The target is a peptidase S24/S26A/S26B/S26C domain-containing protein from Acidobacteriota.

Target sequence: MDASFRETCKYGLAEEVLQSTGRLQLRASGVSMLPTLWPGDCLTIQSHSFEEVQPGDLVLYARGGRFFIHRVTRKCRSGEETFLITRGDCMPEEDPPVEKRHLLGKVTAIHRQGSQIMPGRKLSPLQLFTAWLLCHWNLLMRATLRAYAGVAFESPLDSSRGQRLCRLKKGSR

Starting minibinder sequence: QKELKKQYKKMLKIINELLLNYGQNGLDVDIEEFIIVAHIFLNMYKRAIRAGDNPNAKKVLKLFFKYYEEYKERKAA

This is the structural model for those sequences.
């Protein structure tokens, strides 16, 4: 399976839909934009030029044949080149620079379970705290999602007692 | 000409539906194949338009819609 070719196909299709109609809908995946975007959210993206994008906007861009939706932290100009700096809301580090040619558009609406949410350019204090918590407790977040994803037949209490599962020989007893 | 643009917009709406459903509910070999096929048809259409070959562009759209109907039939089964 040529995953790189498949992603290139997706990029070309999305670009044409945006260019020709001005609007594109995509479904969010991943967790880098929590709590702003949740997996399964239906996102409306509209065509936006680099000049129209402002810090705080959620932008769709391509890198390495993959789609990313992250928040713009700043716009930069280095000589004749311009680029965006982005970061996921719950990610600790900024992304590598996004070149103008890889910018596809801006997220203008989020549809979640029948409700429409308009993304803001700034996170509320509660959202900031939530993003901070998720950033520093990635393991806890993953464990929580696994527990709710239906692993009920496994004992969660035994993760600390899982010396056979976590450490082969350091069971000390 | 006008009909051609109308059919192209229909193609783009179908393509957006594909993109929206891509990756949902695990691996779906049929939709992954359709993404590649749609890309091919899109490029063929654009090449025909660039060359001024409207009859070929129309033929490409008809083939795309035929493939889409077959895709729907497979998903219904």
């Amino acid at each position: 399976m040529d995953a790189s070719f498949r992603e290139t196909c997706k990029y070309g299709l999305a670009e044409e839909v945006l260019q020709s109609t001005g609007r594109l809908q995509l479904r969010a995946s991943g967790v880098s934009m929590l709590p702003t975007l949740w997996p399964g959210d239906c996102l409306t993206i509209q065509s936006h030029s680099f000049e129209e994008v402002q810090p705080g906007d959620l932008v769709l861009y391509a890198r390495g044949g993959r789609f990313f939706i992250h928040r713009v932290t700043r716009k930069c100009r280095s000589g004749e080149e311009t680029f965006l700096i982005t970061r996921g809301d719950c990610m600790p580090e900024e992304d590598p620079p996004v070149e103008k040619r890889h910018l596809l558009g801006k997220v203008t609406a989020i549809h979640r379970q029948g409700s429409q949410i308009m993304p803001g350019r700034k996170l509320s204090p509660l959202q900031l705290f939530t993003a901070w918590l998720l950033c520093h407790w990635n393991l806890l977040m993953r464990a929580t999602l696994r527990a709710y994803a239906g692993v009920a037949f496994e004992s969660p209490l035994d993760s600390s007692r899982g010396q056979r599962l976590c450490r082969l020989k350091k069971g000390s007893r | 000409q006008k009909e051609l643009k109308k059919q192209y917009k229909k193609m783009l709406k179908i393509i957006n539906e594909l993109l929206l459903n891509y990756g949902q509910n695990g691996l779906d070999v049929d939709i992954e194949e359709f993404i590649i096929v749609a890309h091919i048809f899109l490029n063929m259409y654009k090449r025909a338009i660039r060359a001024g070959d409207n009859p070929n562009a129309k033929k490409v759209l008809k083939l795309f819609f035929k493939y889409y109907e077959e895709y729907k039939e497979r998903k219904a089964a």

Nothing here rests on measured binding data; every structure and outcome is a prediction.

## Candidate 1

Is the Tyr8→Glu + Leu12→Tyr + Ile35→Tyr variant a weaker or stronger partner for the target?

Prediction: much weaker, it appears. On the binder's first helix, Glu8 loses tyrosine's hydrogen bond to target Glu16 and may repel that acid. Tyr12 hydrogen-bonds to target Glu16 and Ser20, but on the second helix, position 35 loses target Cys9, while His39 and Leu42 leave target Leu13. The starting sequence remains the working design.

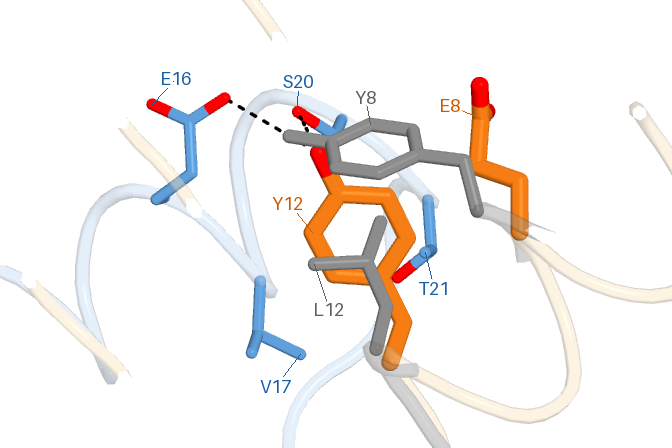
Leu12→Tyr and Tyr8→Glu beside target Glu16, Val17, Ser20 and Thr21, with old side chains gray, new ones orange and target residues blue. Throughout, dashed lines are the polar contacts of just the one model drawn; the description keeps to bonds found in a majority of the models.

## Candidate 2

What's the effect of Ile15→Asn + Tyr22→Ile + Lys46→Arg on binding?

Prediction: negative. Binder Ile15 rests against target Leu13 and Val17, whereas Asn15 reaches only Leu13, and a polar amide probably suits this greasy patch poorly. Ile22 still meets target Lys10, and Arg46 keeps the salt bridge to target Glu16, though with less packing.

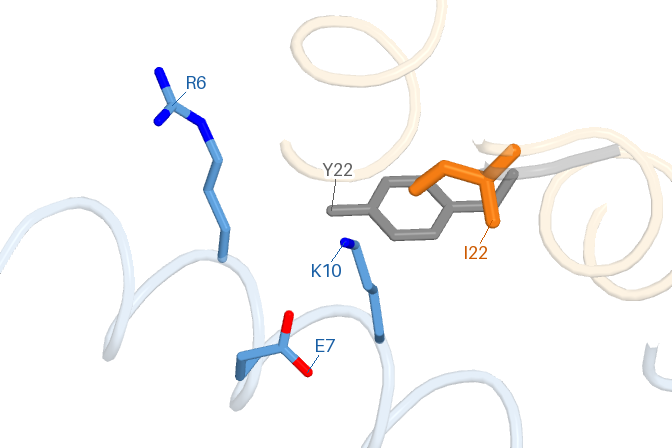
Tyr22→Ile with target Arg6, Glu7 and Lys10.

## Candidate 3

Which label fits Lys9→Leu + Leu19→Phe + Gln24→His: beneficial, detrimental or neutral?

Prediction: detrimental. Leu9 cannot make lysine's hydrogen bond to the backbone of target Ser20, and His24, in the binder's loop, drops the one to target Arg27. The bulkier Phe19 trades target Leu13 for Leu26. Lost polar contacts and shifted packing may both contribute.

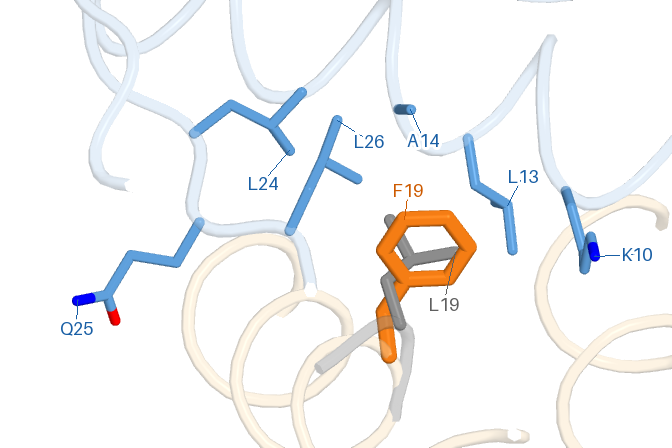
Leu19→Phe among target Lys10, Leu13, Ala14 and Leu26.

## Candidate 4

Is Glu32→Asp + Ile35→Phe + Leu42→Tyr expected to strengthen or weaken binding?

Prediction: it weakens binding. All three edits lie on the binder's second helix. Asp32 adds a salt bridge to target Lys10 and Tyr42 keeps leucine's partners, but Phe35 loses target Cys9. Binder Ile15 and Leu19 also shed contacts, suggesting that the larger rings nudge the first helix out of place.

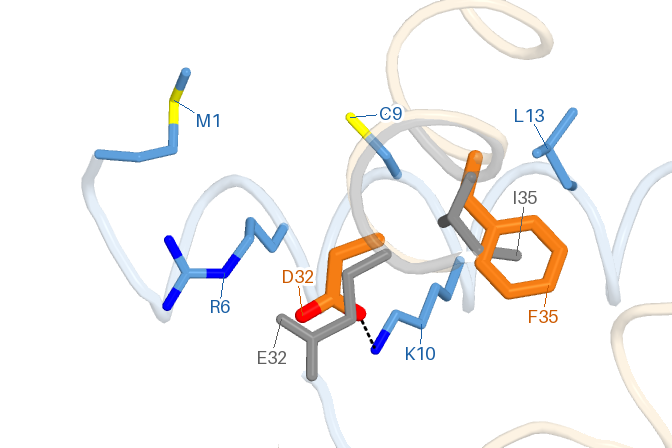
Ile35→Phe and Glu32→Asp with target Arg6, Cys9, Lys10 and Leu13.

## Candidate 5

Does Asn16→Gly + Tyr22→Glu + Gln24→Glu make this a weaker binder?

Prediction: yes, weaker. Binder Asn16 hydrogen-bonds to the backbone of target Gln25, while glycine has no side chain to do so and tends to destabilize helices. The new loop glutamates form salt bridges with target Lys10 and Arg27, apparently without making up the difference.

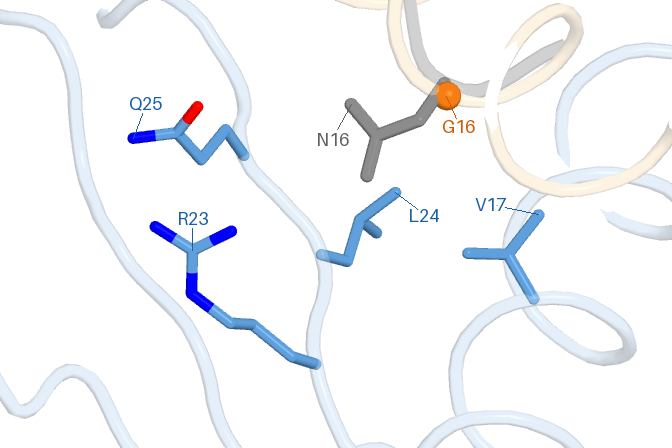
Asn16→Gly near target Val17, Arg23, Leu24 and Gln25.

## Candidate 6

If the Lys9→Thr + Ala38→Lys + Lys46→Arg variant were made, would it lose grip on the target?

Prediction: yes, its grip would loosen sharply. No reliable bound arrangement emerges, so the new contacts are unknown. The binder's small Ala38 sits against target Leu13, and a long, charged lysine plausibly fits badly there. The working design is still the starting sequence.

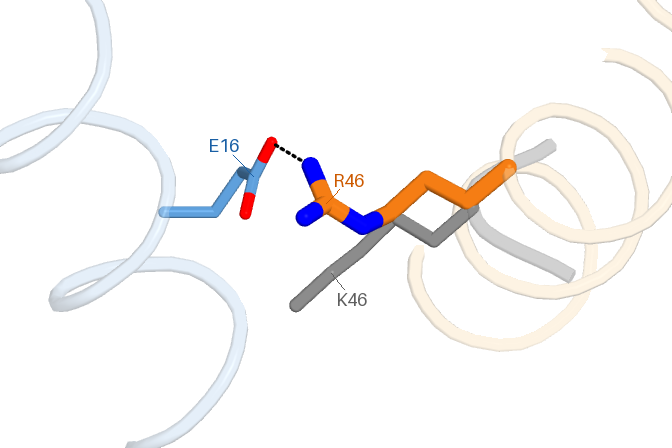
Lys46→Arg beside target Glu16.

## Candidate 7

Does Ile15→Phe + Ile36→Glu + His39→Tyr make a weaker or stronger partner for the target?

Prediction: stronger, it appears. Phe15 offers a larger hydrophobic surface to the same target residues, Leu13 and Val17. Where Ile36 met only target Phe5, Glu36 also reaches the target's Met1 and Cys9 and forms a salt bridge with its Arg6.

Tyr39 leaves target Leu13 to lie across target Phe5, Cys9 and Gly12, where glycine's lack of a side chain may make room for the ring. No edit can be credited alone, and all three enter the working design.

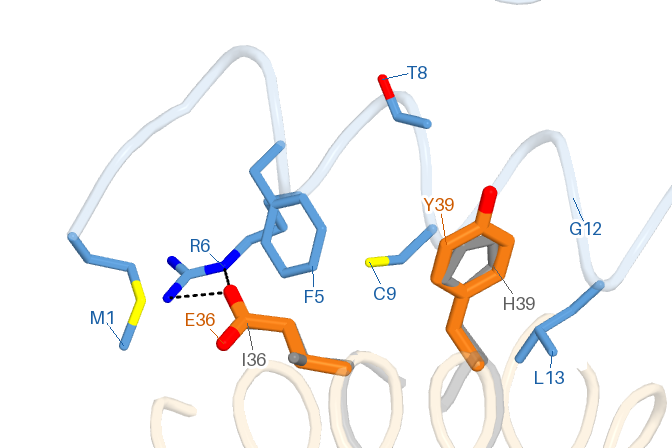
His39→Tyr and Ile36→Glu with target Met1, Phe5, Arg6, Cys9 and Gly12.

## Candidate 8

In brief, what does Asn16→Leu + Tyr22→Glu + Lys46→Met do to binding?

Prediction: the effect is strongly negative. The binder cannot be placed with confidence, but its earlier contacts suggest why. Leu16 cannot reproduce asparagine's hydrogen bond to target Gln25, and uncharged Met46 cannot form lysine's salt bridge with target Glu16.

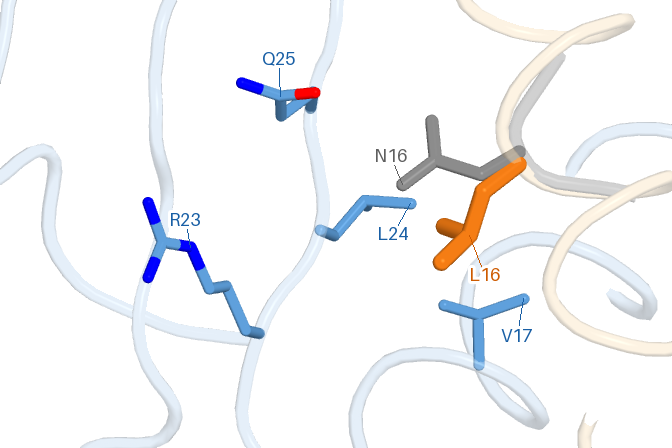
Asn16→Leu, laid onto the earlier design's pose, near target Val17, Leu24 and Gln25.

## Candidate 9

Is Tyr8→Trp + Lys9→Leu + Asn16→Glu beneficial, detrimental or neutral?

Prediction: detrimental. In the working design, Tyr8 hydrogen-bonds to target Glu16 and Ser20, whereas Trp8 merely leans on that glutamate. Binder position 9 has no lasting contact either way, and the binder's new Glu16 keeps the bond to target Gln25. The missing tyrosine hydroxyl is therefore a plausible cause.

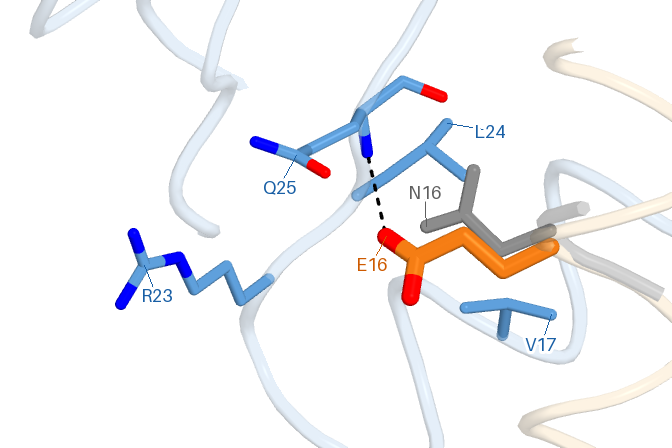
Asn16→Glu beside target Val17, Arg23, Leu24 and Gln25.

## Candidate 10

Should Glu33→Trp + Ala38→Val + Tyr39→Val strengthen or weaken binding?

Prediction: it weakens binding greatly, leaving no trustworthy model of the complex. Binder Glu33 had no stable contact to lose. Val38 may crowd target Leu13, and Val39 is probably too short to cover the surface around target Cys9 and Gly12. Neighbouring valines can also make a helix less stable.

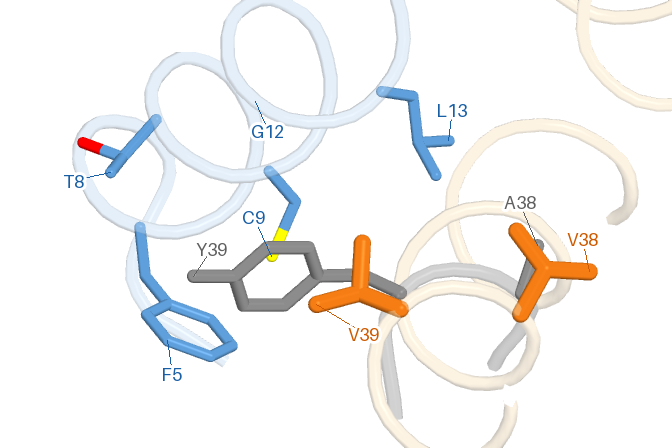
Tyr39→Val and Ala38→Val with target Phe5, Cys9, Gly12 and Leu13.

## Candidate 11

Does Leu20→Tyr + Gly23→Asp + Gly26→Leu make this a weaker binder?

Prediction: no, a stronger one. Near the end of the binder's first helix, Tyr20 keeps leucine's contacts with target Gln25 and Leu26 and extends to target Arg27 and Cys42. A ring with a polar tip seems well suited to this mixed strand surface.

In the loop, Asp23 only grazes target Ser29 and Leu26 finds no regular partner. Replacing the glycines may still reshape the loop, since binder Gln24 now engages target Arg66. All three edits join the working design.

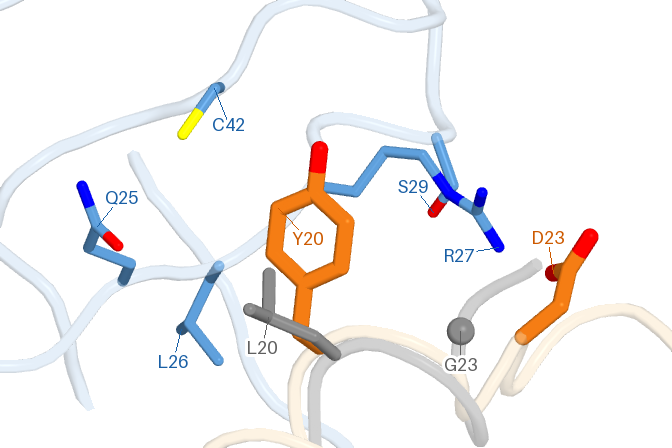
Leu20→Tyr and Gly23→Asp with target Gln25, Leu26, Arg27, Ser29 and Cys42.

## Candidate 12

Would a Leu19→Met + Tyr39→Leu + Leu42→Ile variant lose grip on the target?

Prediction: yes, its grip would loosen a great deal. There is no dependable bound structure to explain why. Binder Leu19 had rested on target Leu13 and Ala14, Tyr39 on target Thr8, Cys9 and Gly12, and Leu42 on target Glu16. Every replacement is hydrophobic, which suggests that shape matters as well as greasiness.

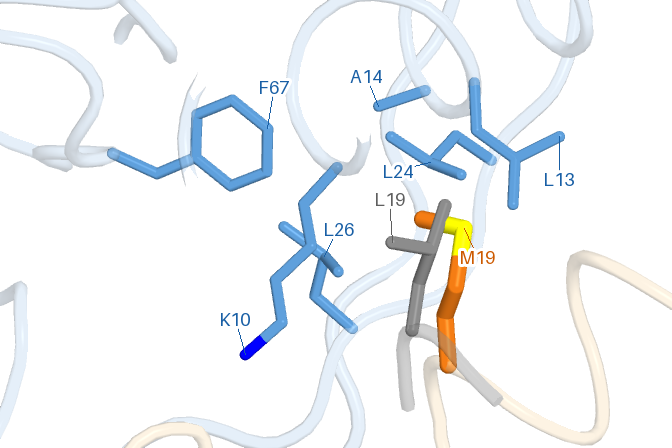
Leu19→Met among target Lys10, Leu13, Ala14, Leu26 and Phe67.

## Candidate 13

Is the Phe15→Leu + Asn16→Gly + Tyr20→Leu variant a weaker or stronger partner?

Prediction: weaker, it appears. Each edit shrinks a residue on the binder's first helix. Leu15 loses target Val17, Gly16 loses the hydrogen bond to target Gln25, and Leu20 loses target Cys42. The smaller residues probably leave this face underfilled.

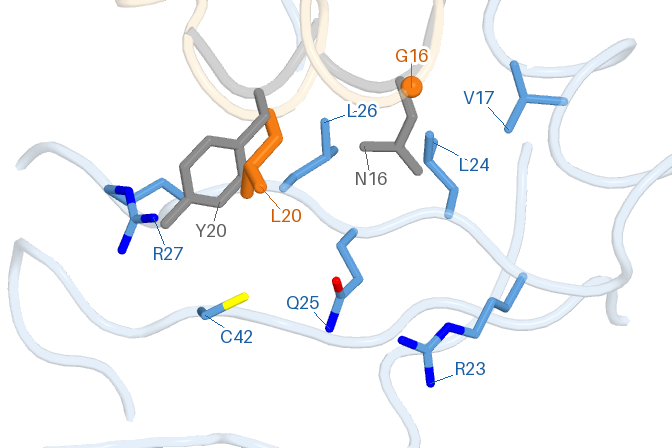
Tyr20→Leu and Asn16→Gly with target Val17, Gln25, Leu26, Arg27 and Cys42.

## Candidate 14

What's the effect of Leu12→Lys + Tyr20→Asp + Leu42→Tyr on binding?

Prediction: very negative, with no convincing placement on the target. Lys12 puts a charge where leucine covered target Val17, and Asp20 substitutes a short acid for the ring lying over target Leu26 and Cys42. Burying charges against nonpolar groups is costly and may explain the drop.

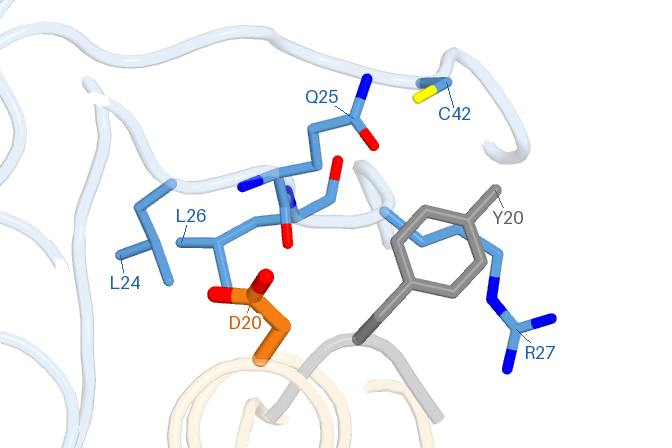
Tyr20→Asp, laid onto the earlier design's pose, near target Gln25, Leu26, Arg27 and Cys42.

## Candidate 15

Which label suits Asn21→Gln + Glu36→Phe + Leu42→Asn: beneficial, detrimental or neutral?

Prediction: detrimental. The edited positions do not explain it, since Gln21 gains a backbone hydrogen bond to target Arg27, Phe36 adds target Met1, and Asn42 hydrogen-bonds to target Glu16. Elsewhere, binder Tyr8 loses its hold on target Ser20, which may contribute. The working design is unchanged.

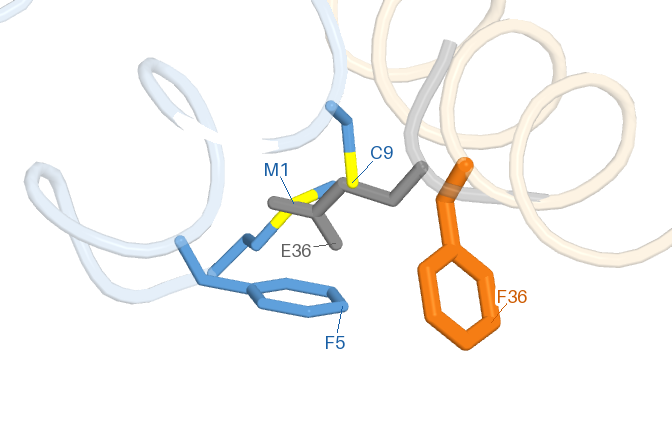
Glu36→Phe beside target Met1, Phe5 and Cys9.

## What the predictions favor

The best design overall is candidate 11: QKELKKQYKKMLKIFNELLYNYDQNLLDVDIEEFIEVAYIFLNMYKRAIRAGDNPNAKKVLKLFFKYYEEYKERKAA

It carries Ile15→Phe + Leu20→Tyr + Gly23→Asp + Gly26→Leu + Ile36→Glu + His39→Tyr and is predicted to bind better than the start, with a confidently modelled interface.

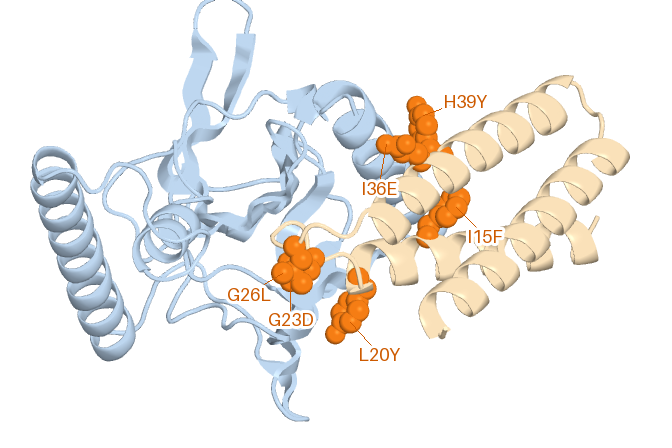
The final complex, with the target pale blue, the binder pale orange and side chains that differ from the start as orange spheres.

The predictions favor a closely fitted hydrophobic face against the target helix. Binder Leu12, Phe15, Leu19 and a small Ala38 cover target Leu13, Ala14 and Val17, while binder Ile35 meets target Cys9 and Lys10. Tyrosines flank this core, with Tyr20 on the target's strands and Tyr39 over target Gly12.

They also favor specific polar partners: Tyr8 for target Glu16 and Ser20, Asn16 for the backbone of target Gln25, Glu32 for target Arg6, and Lys46 for target Glu16. In the binder's loop, the amides Gln24 and Asn25 engage target Arg66.

Because edits came in groups, each preference is an inference. Still, the predictions argue against charged or small polar side chains in the hydrophobic face, rings at binder position 35, smaller residues at 20 or 39, and removing the hydrogen bonds at 8 and 16. Extra salt bridges do not reliably improve predicted binding when the surrounding fit suffers.